User: The target is toxin ParE1/3/4 from Rhizobiaceae, and the binder is a nanobody, numbered sequentially along its chain.

Target: MTGRYSILYLPEAVRELIDIHDMIAAYAGIHIAGQKLADIEAVTKRLAEMPYKAPIRDGFPSGLRTIPAGQKAVICFTVDDEEQTVRIVAISYAGSDWMSKARDRLESFR

Starting nanobody: QVQLAETGGGLVQPGGARTLSCAASESISRFFQLGWYRQAPGKPRELVAEIMFFGTTDYGDSLKGRFTISRDNAANTVNLQMNNLAPEDTALYYCNAELLRGDKLEQYWGQGTQVTVSS

The predicted pose of the binder on its target:
Amino acid sequence: MTGRYSILYLPEAVRELIDIHDMIAAYAGIHIAGQKLADIEAVTKRLAEMPYKAPIRDGFPSGLRTIPAGQKAVICFTVDDEEQTVRIVAISYAGSDWMSKARDRLESFR
Amino acid sequence: QVQLAETGGGLVQPGGARTLSCAASESISRFFQLGWYRQAPGKPRELVAEIMFFGTTDYGDSLKGRFTISRDNAANTVNLQMNNLAPEDTALYYCNAELLRGDKLEQYWGQGTQVTVSS
């Protein structure tokens, strides 16, 4: 693909970003939390140009893909070539259960 | 209900500069995304600039370097600095915001402010 994709977040993924920020801020302070969350945002922005960076994960509907963000975060996303859109389905941090969440969210969008 | 109000438009000479401001009725620190779009007559609305909750920015094609988006938390505004303006920058400029309210992303638009670059 040669075009630039739009990045769309599910509301649940936006909630996860906010919750992750608040958790890090509580134990490491607002400055560190802001830096960590900005790093996660930057990884999602790169998907606009390289949406196929990660392969589709077996066992998930709708072509779920995952990519690490730093050492503790996983970004779960799908790619819609017709709309040229990357949809951010879930964001996990520090080993939270992204598999169950991503499956539920992808199945509810049918 | 969130209200967005744009200011700073008007007539400007080619090569000139202008700062647009968008004031919000809620704290701008609550918005997941804040941005500027523009629409010239007979053309589709297009992205000018956006700034995400944690500071990542993006710009429309060929606008990075001339246009800069920033937040001013003290003034509660999102600002667009426009430099080296040309007639093709003439458009109605809209402030846009997304807010996570409950379990939904809600989108809000201002009424727009006209920027006219004289030829």
């Amino acid at each position: 693909m040669t075009g630039r994709y739009s990045i769309l977040y599910l509301p649940e993924a936006v909630r996860e970003l906010i919750d992750i920020h608040d958790m890090i801020a509580a134990y490491a302070g607002i400055h560190i939390a802001g830096q960590k969350l900005a790093d996660i945002e930057a990884v999602t922005k790169r998907l606009a140009e390289m949406p196929y960076k990660a392969p589709i994960r077996d066992g998930f509907p709708s072509g779920l893909r995952t990519i690490p963000a730093g050492q503790k975060a996983v970004i779960c996303f799908t790619v819609d070539d017709e709309e040229q859109t990357v949809r951010i389905v879930a964001i996990s941090y520090a080993g939270s259960d992204w598999m169950s969440k991503a499956r539920d969210r992808l199945e509810s969008f049918r | 209900q969130v209200q967005l109000a744009e200011t700073g438009g008007g007539l400007v000479q080619p090569g000139g500069a202008r700062t647009l401001s968008c004031a919000a009725s809620e704290s701008i620190s609550r918005f997941f995304q804040l941005g500027w779009y523009r629409q010239a007559p007979g053309k589709p609305r297009e992205l000018v600039a956006e700034i995400m909750f944690f500071g990542t920015t993006d710009y429309g094609d060929s606008l990075k370097g001339r246009f800069t988006i920033s937040r001013d938390n003290a003034a509660n505004t999102v600002n667009l600095q426009m430099n080296n303006l040309a007639p093709e920058d003439t458009a109605l400029y809209y402030c846009n915001a997304e807010l996570l309210r409950g379990d939904k992303l809600e989108q809000y638009w201002g009424q727009g402010t006209q920027v006219t670059v004289s030829s």

Model: All structures and binding outcomes here come from computational prediction, not from measurement.

User: The first candidate is F32->M + T57->S. In the binder's CDR1, F32 rests against target Y9, V14 and L17, while T57 in CDR2 only grazes target K45. What happens?

Model: It is predicted to bind worse, so the starting design remains the incumbent. M32 keeps the same partners, S57 makes no lasting contact, and binder M52 settles against target E41. Flexible methionine may fill the hydrophobic patch less well than a ring, but either replacement could be responsible.

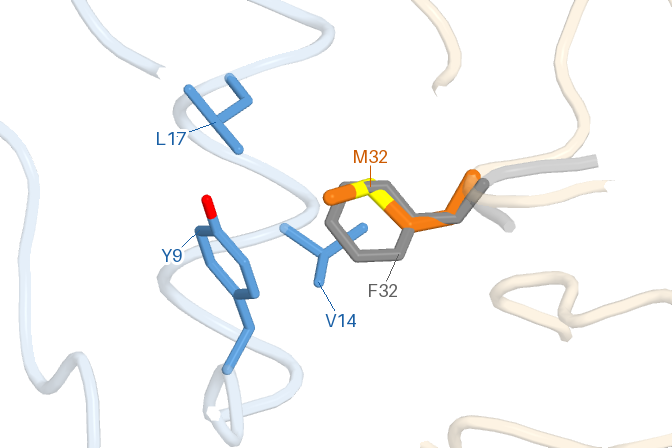
F32->M beside target Y9, V14 and L17, with the old side chain gray, the new one orange and target residues blue. The close-ups each come from a single predicted structure, whose polar contacts are dashed; the discussion ignores those that don't recur across predictions.

User: What about T57->Y + D58->W? Binder D58, in CDR2, forms salt bridges with target R4 and K45, and T57 skims K45.

Model: Predicted affinity is lower. Y57 remains peripheral, and W58 lies against target I7, T44, K45 and A48 without the salt bridges. Binder F53 also loses its backbone hydrogen bond to target E41. The added surface probably fails to repay those polar losses.

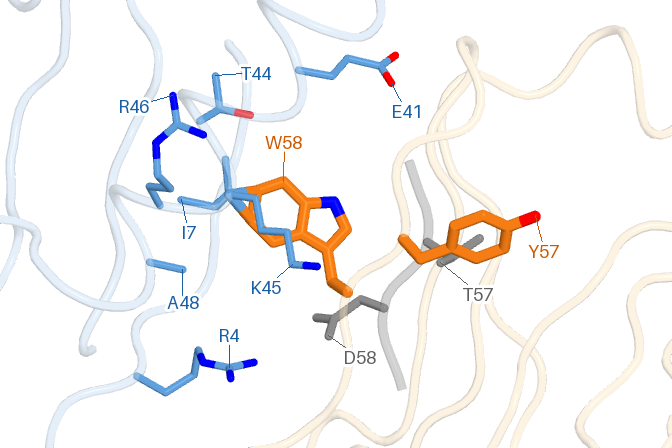
T57->Y + D58->W near target R4, I7, T44, K45 and A48.

User: And F32->L alone, replacing the ring that meets target Y9, V14 and L17?

Model: This is predicted to be deleterious. L32 retains only V14, suggesting that leucine, though hydrophobic, spans this patch less well than phenylalanine.

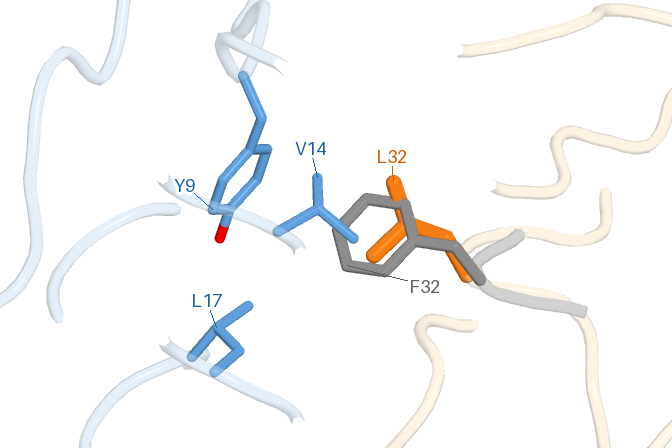
F32->L with target Y9, V14 and L17.

User: Next is F54->L + L100->M. F54 in CDR2 nestles among target L17, H21, L37, A38 and E41, with a backbone hydrogen bond to E41. L100 in CDR3 contacts target P11, V14 and R15.

Model: The pair is predicted to bind far worse. No reliable binding arrangement emerges, so there are no new contacts to read. Two hydrophobic anchors change shape together, and their effects cannot be separated.

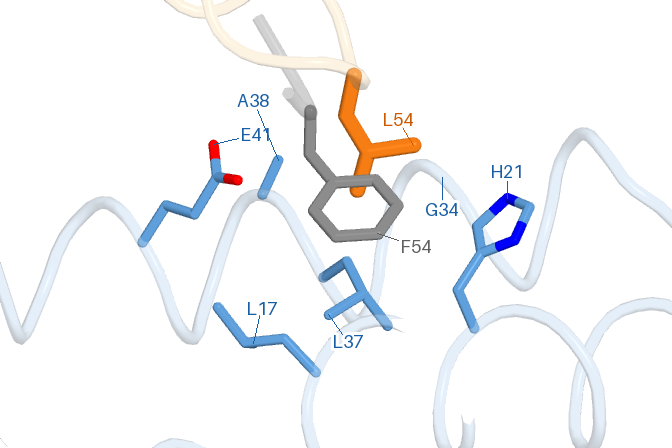
F54->L among target L17, H21, L37, A38 and E41.

User: How does D103->G fare? This CDR3 aspartate only brushes target P11.

Model: Predicted affinity drops. G103 is just as marginal at P11, so the contacts offer no explanation. Glycine might make the loop too flexible.

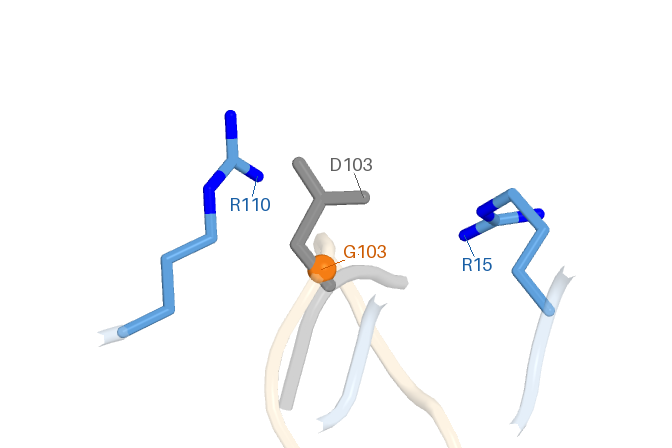
D103->G near target R15 and R110.

User: What does L100->F do, where the leucine sits against target P11, V14 and R15?

Model: It is predicted to be strongly deleterious, and the nanobody can no longer be placed with confidence. Since this is the only replacement, position 100 itself is sensitive. The site probably depends on leucine's shape as well as its hydrophobicity.

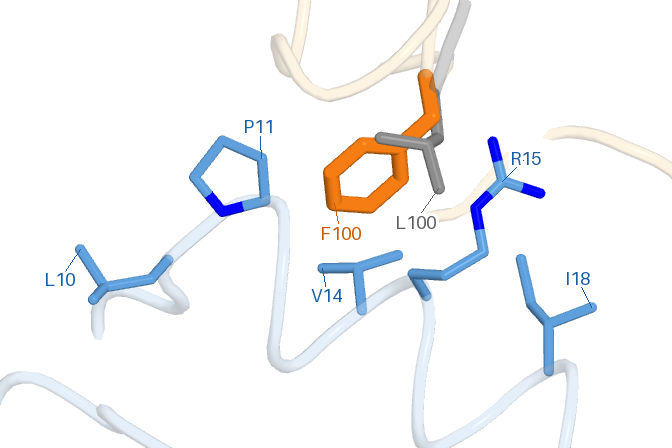
L100->F overlaid on the incumbent's pose, near target P11, V14, R15 and I18.

User: Consider F32->L + T56->Y. F32 covers target Y9, V14 and L17. T56 in CDR2 touches target E41 and K45, hydrogen bonding to E41 through both backbone and side chain.

Model: This candidate is predicted to bind worse. L32 again reaches only V14. Y56 keeps the backbone bond and adds contact with target A42, but lacks the side-chain bond. F32->L already carries a predicted cost alone, so the tyrosine's own effect is unclear.

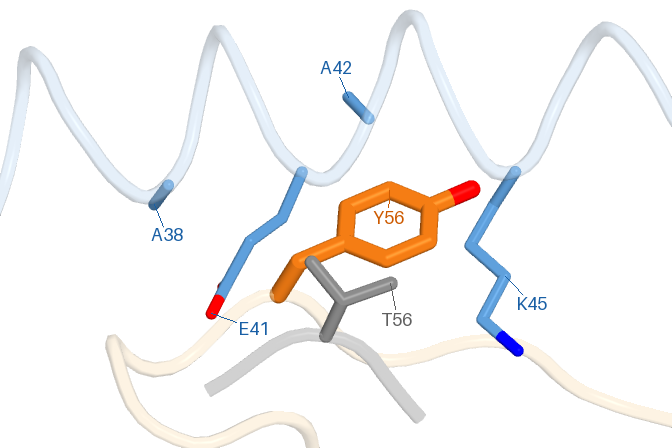
T56->Y beside target A38, E41, A42 and K45.

User: What of D58->I + G102->L? D58 pairs with target R4 and K45, and the backbone of G102 in CDR3 hydrogen bonds to target R15.

Model: Predicted affinity is much lower. I58 touches K45 but cannot form salt bridges, and L102 has no persistent target contact. Glycine may allow a backbone shape that leucine disfavors. Polar links vanish from two loops at once, so neither replacement takes sole blame.

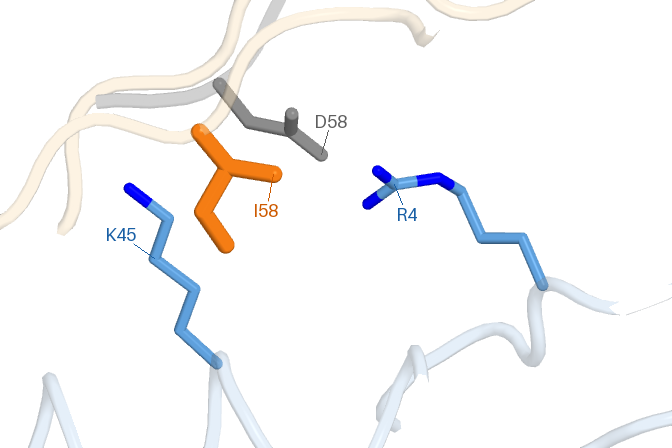
D58->I with target R4 and K45.

User: Now M52->L + L100->W. M52 in CDR2 lightly touches target Y9 and E41, and L100 meets target P11, V14 and R15.

Model: It is predicted to bind far worse, with no dependable model of the complex. Tryptophan may fit poorly at 100, as phenylalanine seems to, but a contribution from M52->L cannot be excluded.

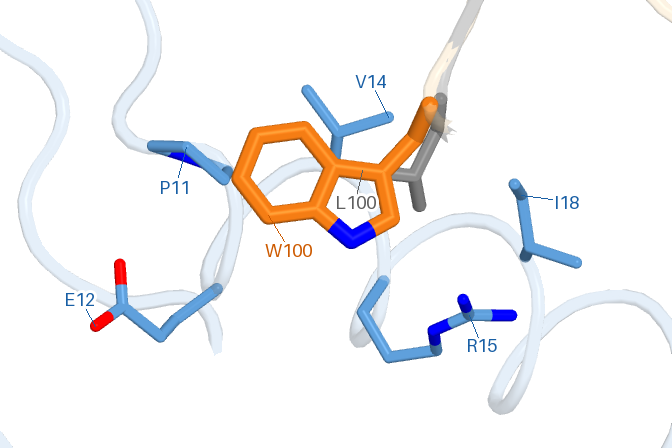
L100->W overlaid on the incumbent's pose, near target P11, V14, R15 and I18.

User: And T56->L + L100->S? T56 hydrogen bonds to target E41 and touches K45, while L100 lies against target P11, V14 and R15.

Model: The combination is predicted to be strongly deleterious, and the binding geometry is uncertain. Small, polar serine would plausibly leave leucine's hydrophobic site underfilled, although T56->L is not tested separately.

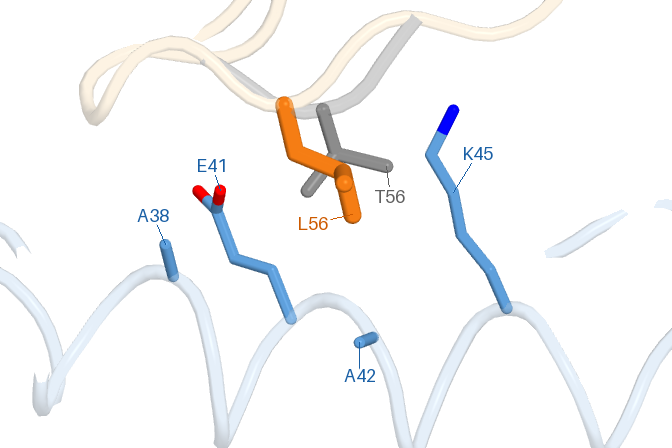
T56->L near target A38, E41, A42 and K45.

User: What about F54->Y, adding a hydroxyl to the ring among target L17, H21, L37, A38 and E41?

Model: The replacement is predicted to be neutral and is not carried forward. Y54 keeps the backbone bond to E41 and all those neighbors except A38, whose backbone now hydrogen bonds to binder T56. Preserving the ring seems to preserve the fit.

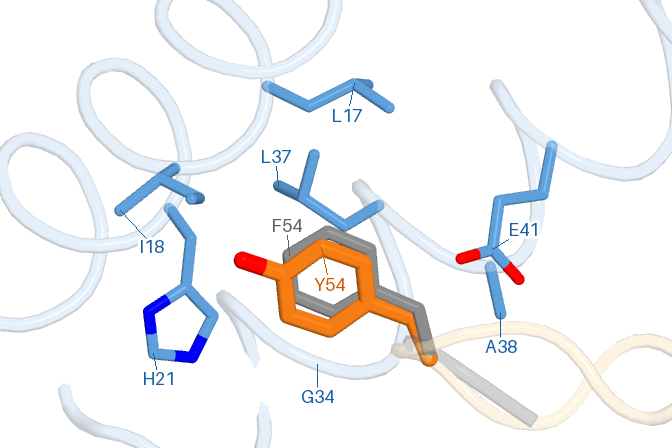
F54->Y among target L17, H21, L37, A38 and E41.

User: Next comes F54->K + D103->Y. F54 occupies that same site around target L17, H21 and L37, and D103 grazes target P11.

Model: Predicted affinity falls sharply, and no trustworthy pose is found. Putting a charged lysine into a largely hydrophobic site is a likely cause, though D103->Y may contribute.

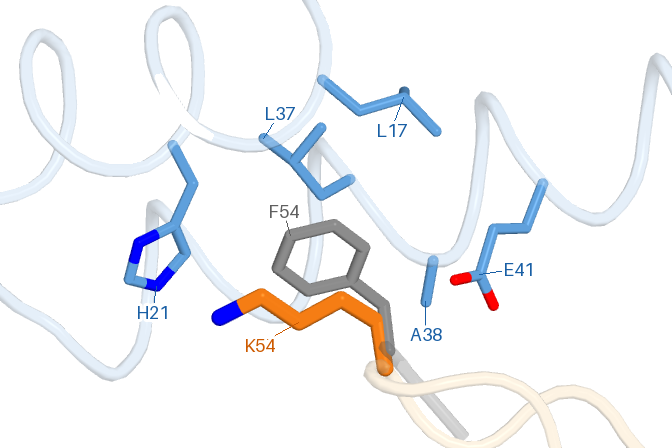
F54->K overlaid on the incumbent's pose, among target L17, H21, L37, A38 and E41.

User: How does F53->L do? This CDR2 residue leans on target I18, and its backbone hydrogen bonds to target E41.

Model: It is predicted to bind better and becomes the incumbent. L53 keeps both interactions. Binder R30 gains a salt bridge with target D22, and binder M52 contacts target Y9 and E41. Removing the ring may let the loops settle differently, though those M52 contacts also appear in candidates that do not improve.

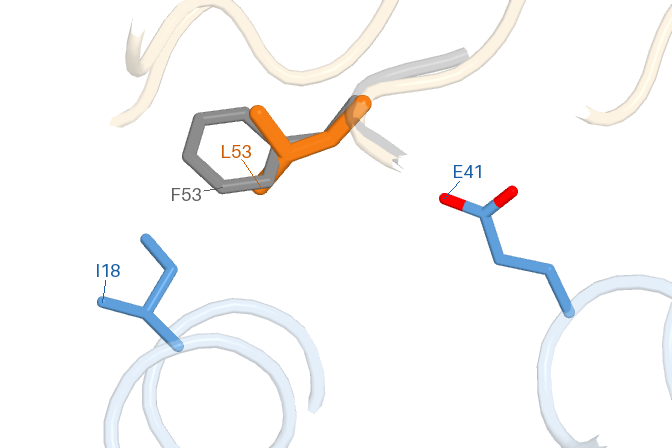
F53->L with target I18 and E41.

User: With L53 in place, what does F32->S do? F32 now contacts target Y9 and V14.

Model: Predicted affinity is lower than the incumbent's. S32 holds only V14, and binder M52 loses target E41, although binder D58 regains a salt bridge with target K45. Serine is probably too small and polar to cover the patch.

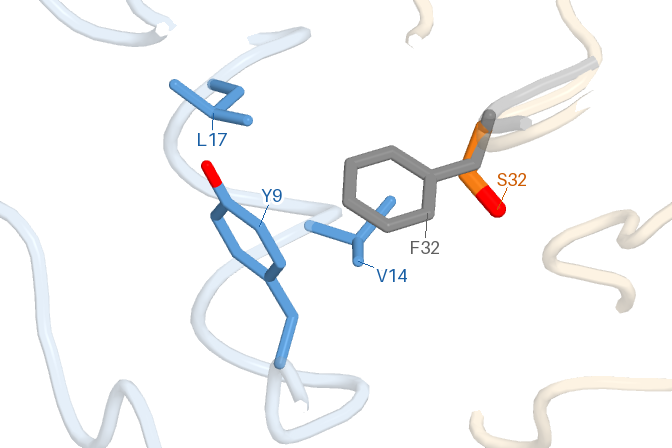
F32->S beside target Y9, V14 and L17.

User: And F32->Y + F54->Q? F32 touches target Y9 and V14. F54 touches target H21, L37, A38 and E41, with its backbone bonded to E41.

Model: This is predicted to bind far worse. Y32 loses Y9 and Q54 loses H21. Binder L53 leaves target I18, which binder L100 now touches, and binder G55 loses its backbone bond to E41. Losing the ring at 54 may unseat CDR2, but the hydroxyl at 32 could also matter.

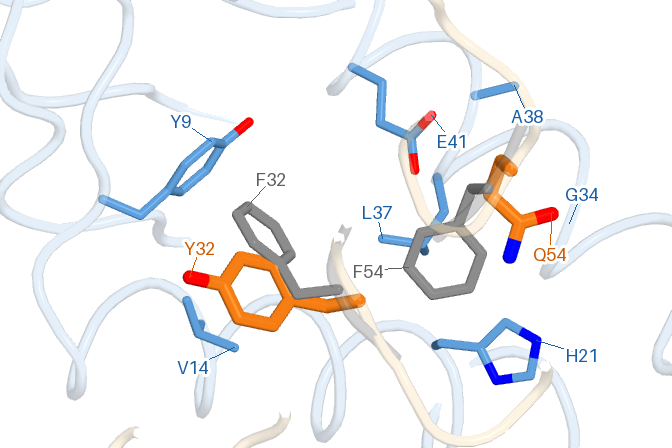
F32->Y + F54->Q with target Y9, V14, H21, L37, A38 and E41.

User: What about D58->N + L100->H? D58 has a salt bridge with target R4, and L100 contacts target P11, V14 and R15.

Model: The pair is predicted to be strongly deleterious, leaving the complex without a well-defined arrangement. Asparagine removes a complementary charge and histidine brings a polar ring to a hydrophobic site. Either or both could explain the result.

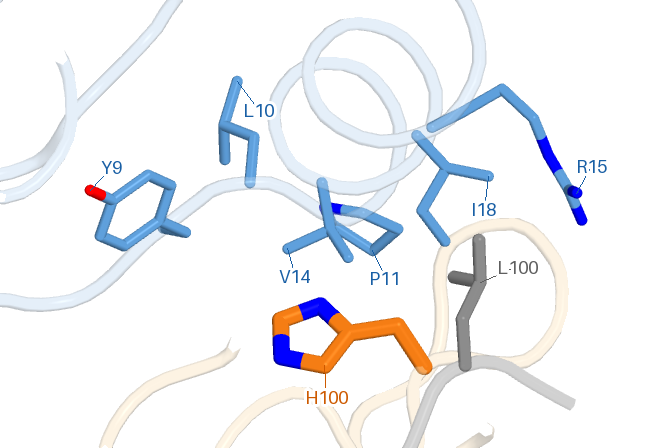
L100->H overlaid on the incumbent's pose, near target P11, V14, R15 and I18.

User: Now L53->R + T56->A. L53 touches target I18, T56 touches target E41 and K45, and both backbones hydrogen bond to E41, as does the T56 side chain.

Model: Predicted affinity is higher, making this the incumbent. Both backbone bonds survive. R53 still meets I18, probably through its aliphatic stem, and A56 touches E41 and target A42. Binder Q33 gains a hydrogen bond to target K45, binder E50 contacts K45, and framework D61 reaches target R4.

The threonine's side-chain bond disappears, as do the salt bridge from binder R30 to target D22 and contacts from binder F54 to target A38 and binder L105 to target P11. Alanine may leave room for a better arrangement around K45, but neither replacement can be credited alone.

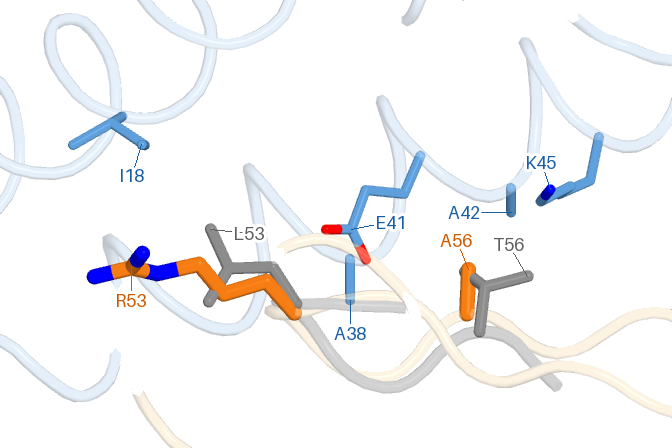
L53->R + T56->A with target I18, A38, E41, A42 and K45.

User: What does Q33->R do to that design? Q33, in CDR1, hydrogen bonds to target K45.

Model: It is predicted to bind worse. R33 bonds to the backbone of target I7 but brings a positive charge close to K45, and binder R53 loses its backbone bond to target E41. Charge repulsion is the likely cause.

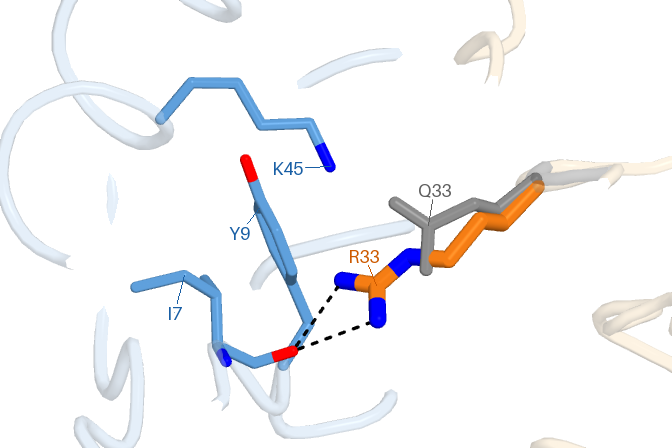
Q33->R near target I7, Y9 and K45.

User: And F32->L + F54->Y? Here F32 contacts target Y9, V14 and L17. F54 contacts target L17, H21, L37 and E41, with a backbone bond to E41.

Model: Predicted affinity is about the same, so the incumbent stays. Y54 preserves those interactions, and L32 keeps Y9 and V14. Retaining Y9 may explain why leucine seems better tolerated than before, although tyrosine could also be compensating.

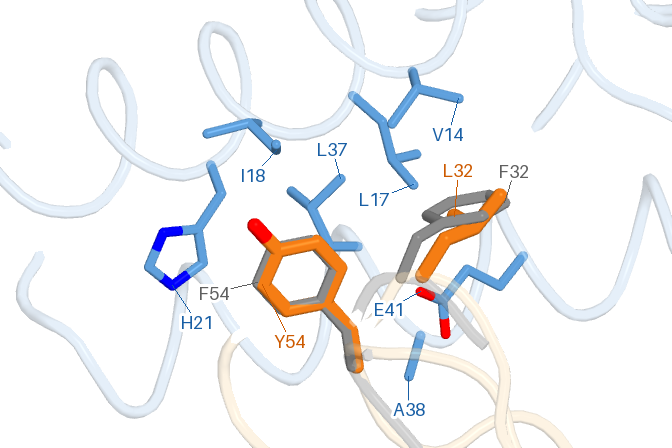
F32->L + F54->Y with target V14, L17, H21, L37 and E41.

User: Which design is best overall?

Model: The one carrying F53->R + T56->A relative to the start, reached by way of L53. It is predicted to bind far better than the starting nanobody, with a confidently modelled interface.

Final nanobody: QVQLAETGGGLVQPGGARTLSCAASESISRFFQLGWYRQAPGKPRELVAEIMRFGATDYGDSLKGRFTISRDNAANTVNLQMNNLAPEDTALYYCNAELLRGDKLEQYWGQGTQVTVSS

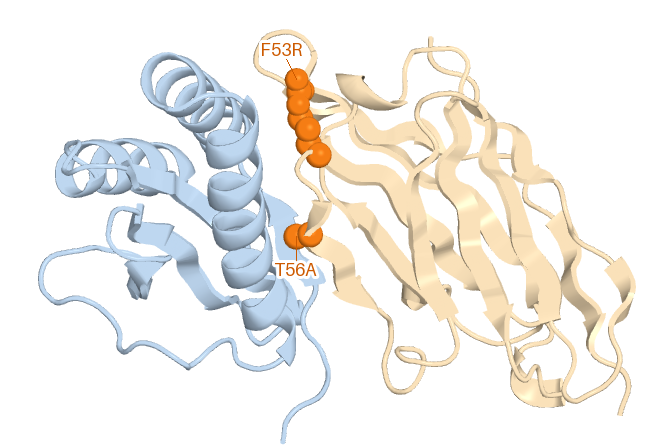
The whole final complex, with the target pale blue, the binder pale orange and side chains that differ from the start as orange spheres.

User: What does this target want from a binder?

Model: The predictions favor well-fitted hydrophobic side chains over its helical surface. Binder position 100 suits leucine, against target P11, V14 and R15. Every candidate changing it is predicted to bind far worse, though only phenylalanine is tested alone. Position 54 favors phenylalanine or tyrosine among target L17, H21, L37 and E41. Phenylalanine is the safest choice at 32, over target Y9, V14 and L17, with leucine tolerated in only one setting.

The favored polar interactions run from the backbone of binder residues 53 to 56 to target E41, and from the backbone of binder G102 to target R15. Arginine at 53 paired with small alanine at 56 gives the best predicted result. The target's positive patch favors acidic or neutral polar partners, with binder D58 at R4 and binder E50 and Q33 at K45.

The predictions argue against reshaping L100, removing the ring at 54, shrinking 32 to serine, putting glycine at 103 or placing a positive charge beside target K45. They also disfavor candidates that give up the charge at 58 or the glycine at 102, although that evidence comes only from paired replacements.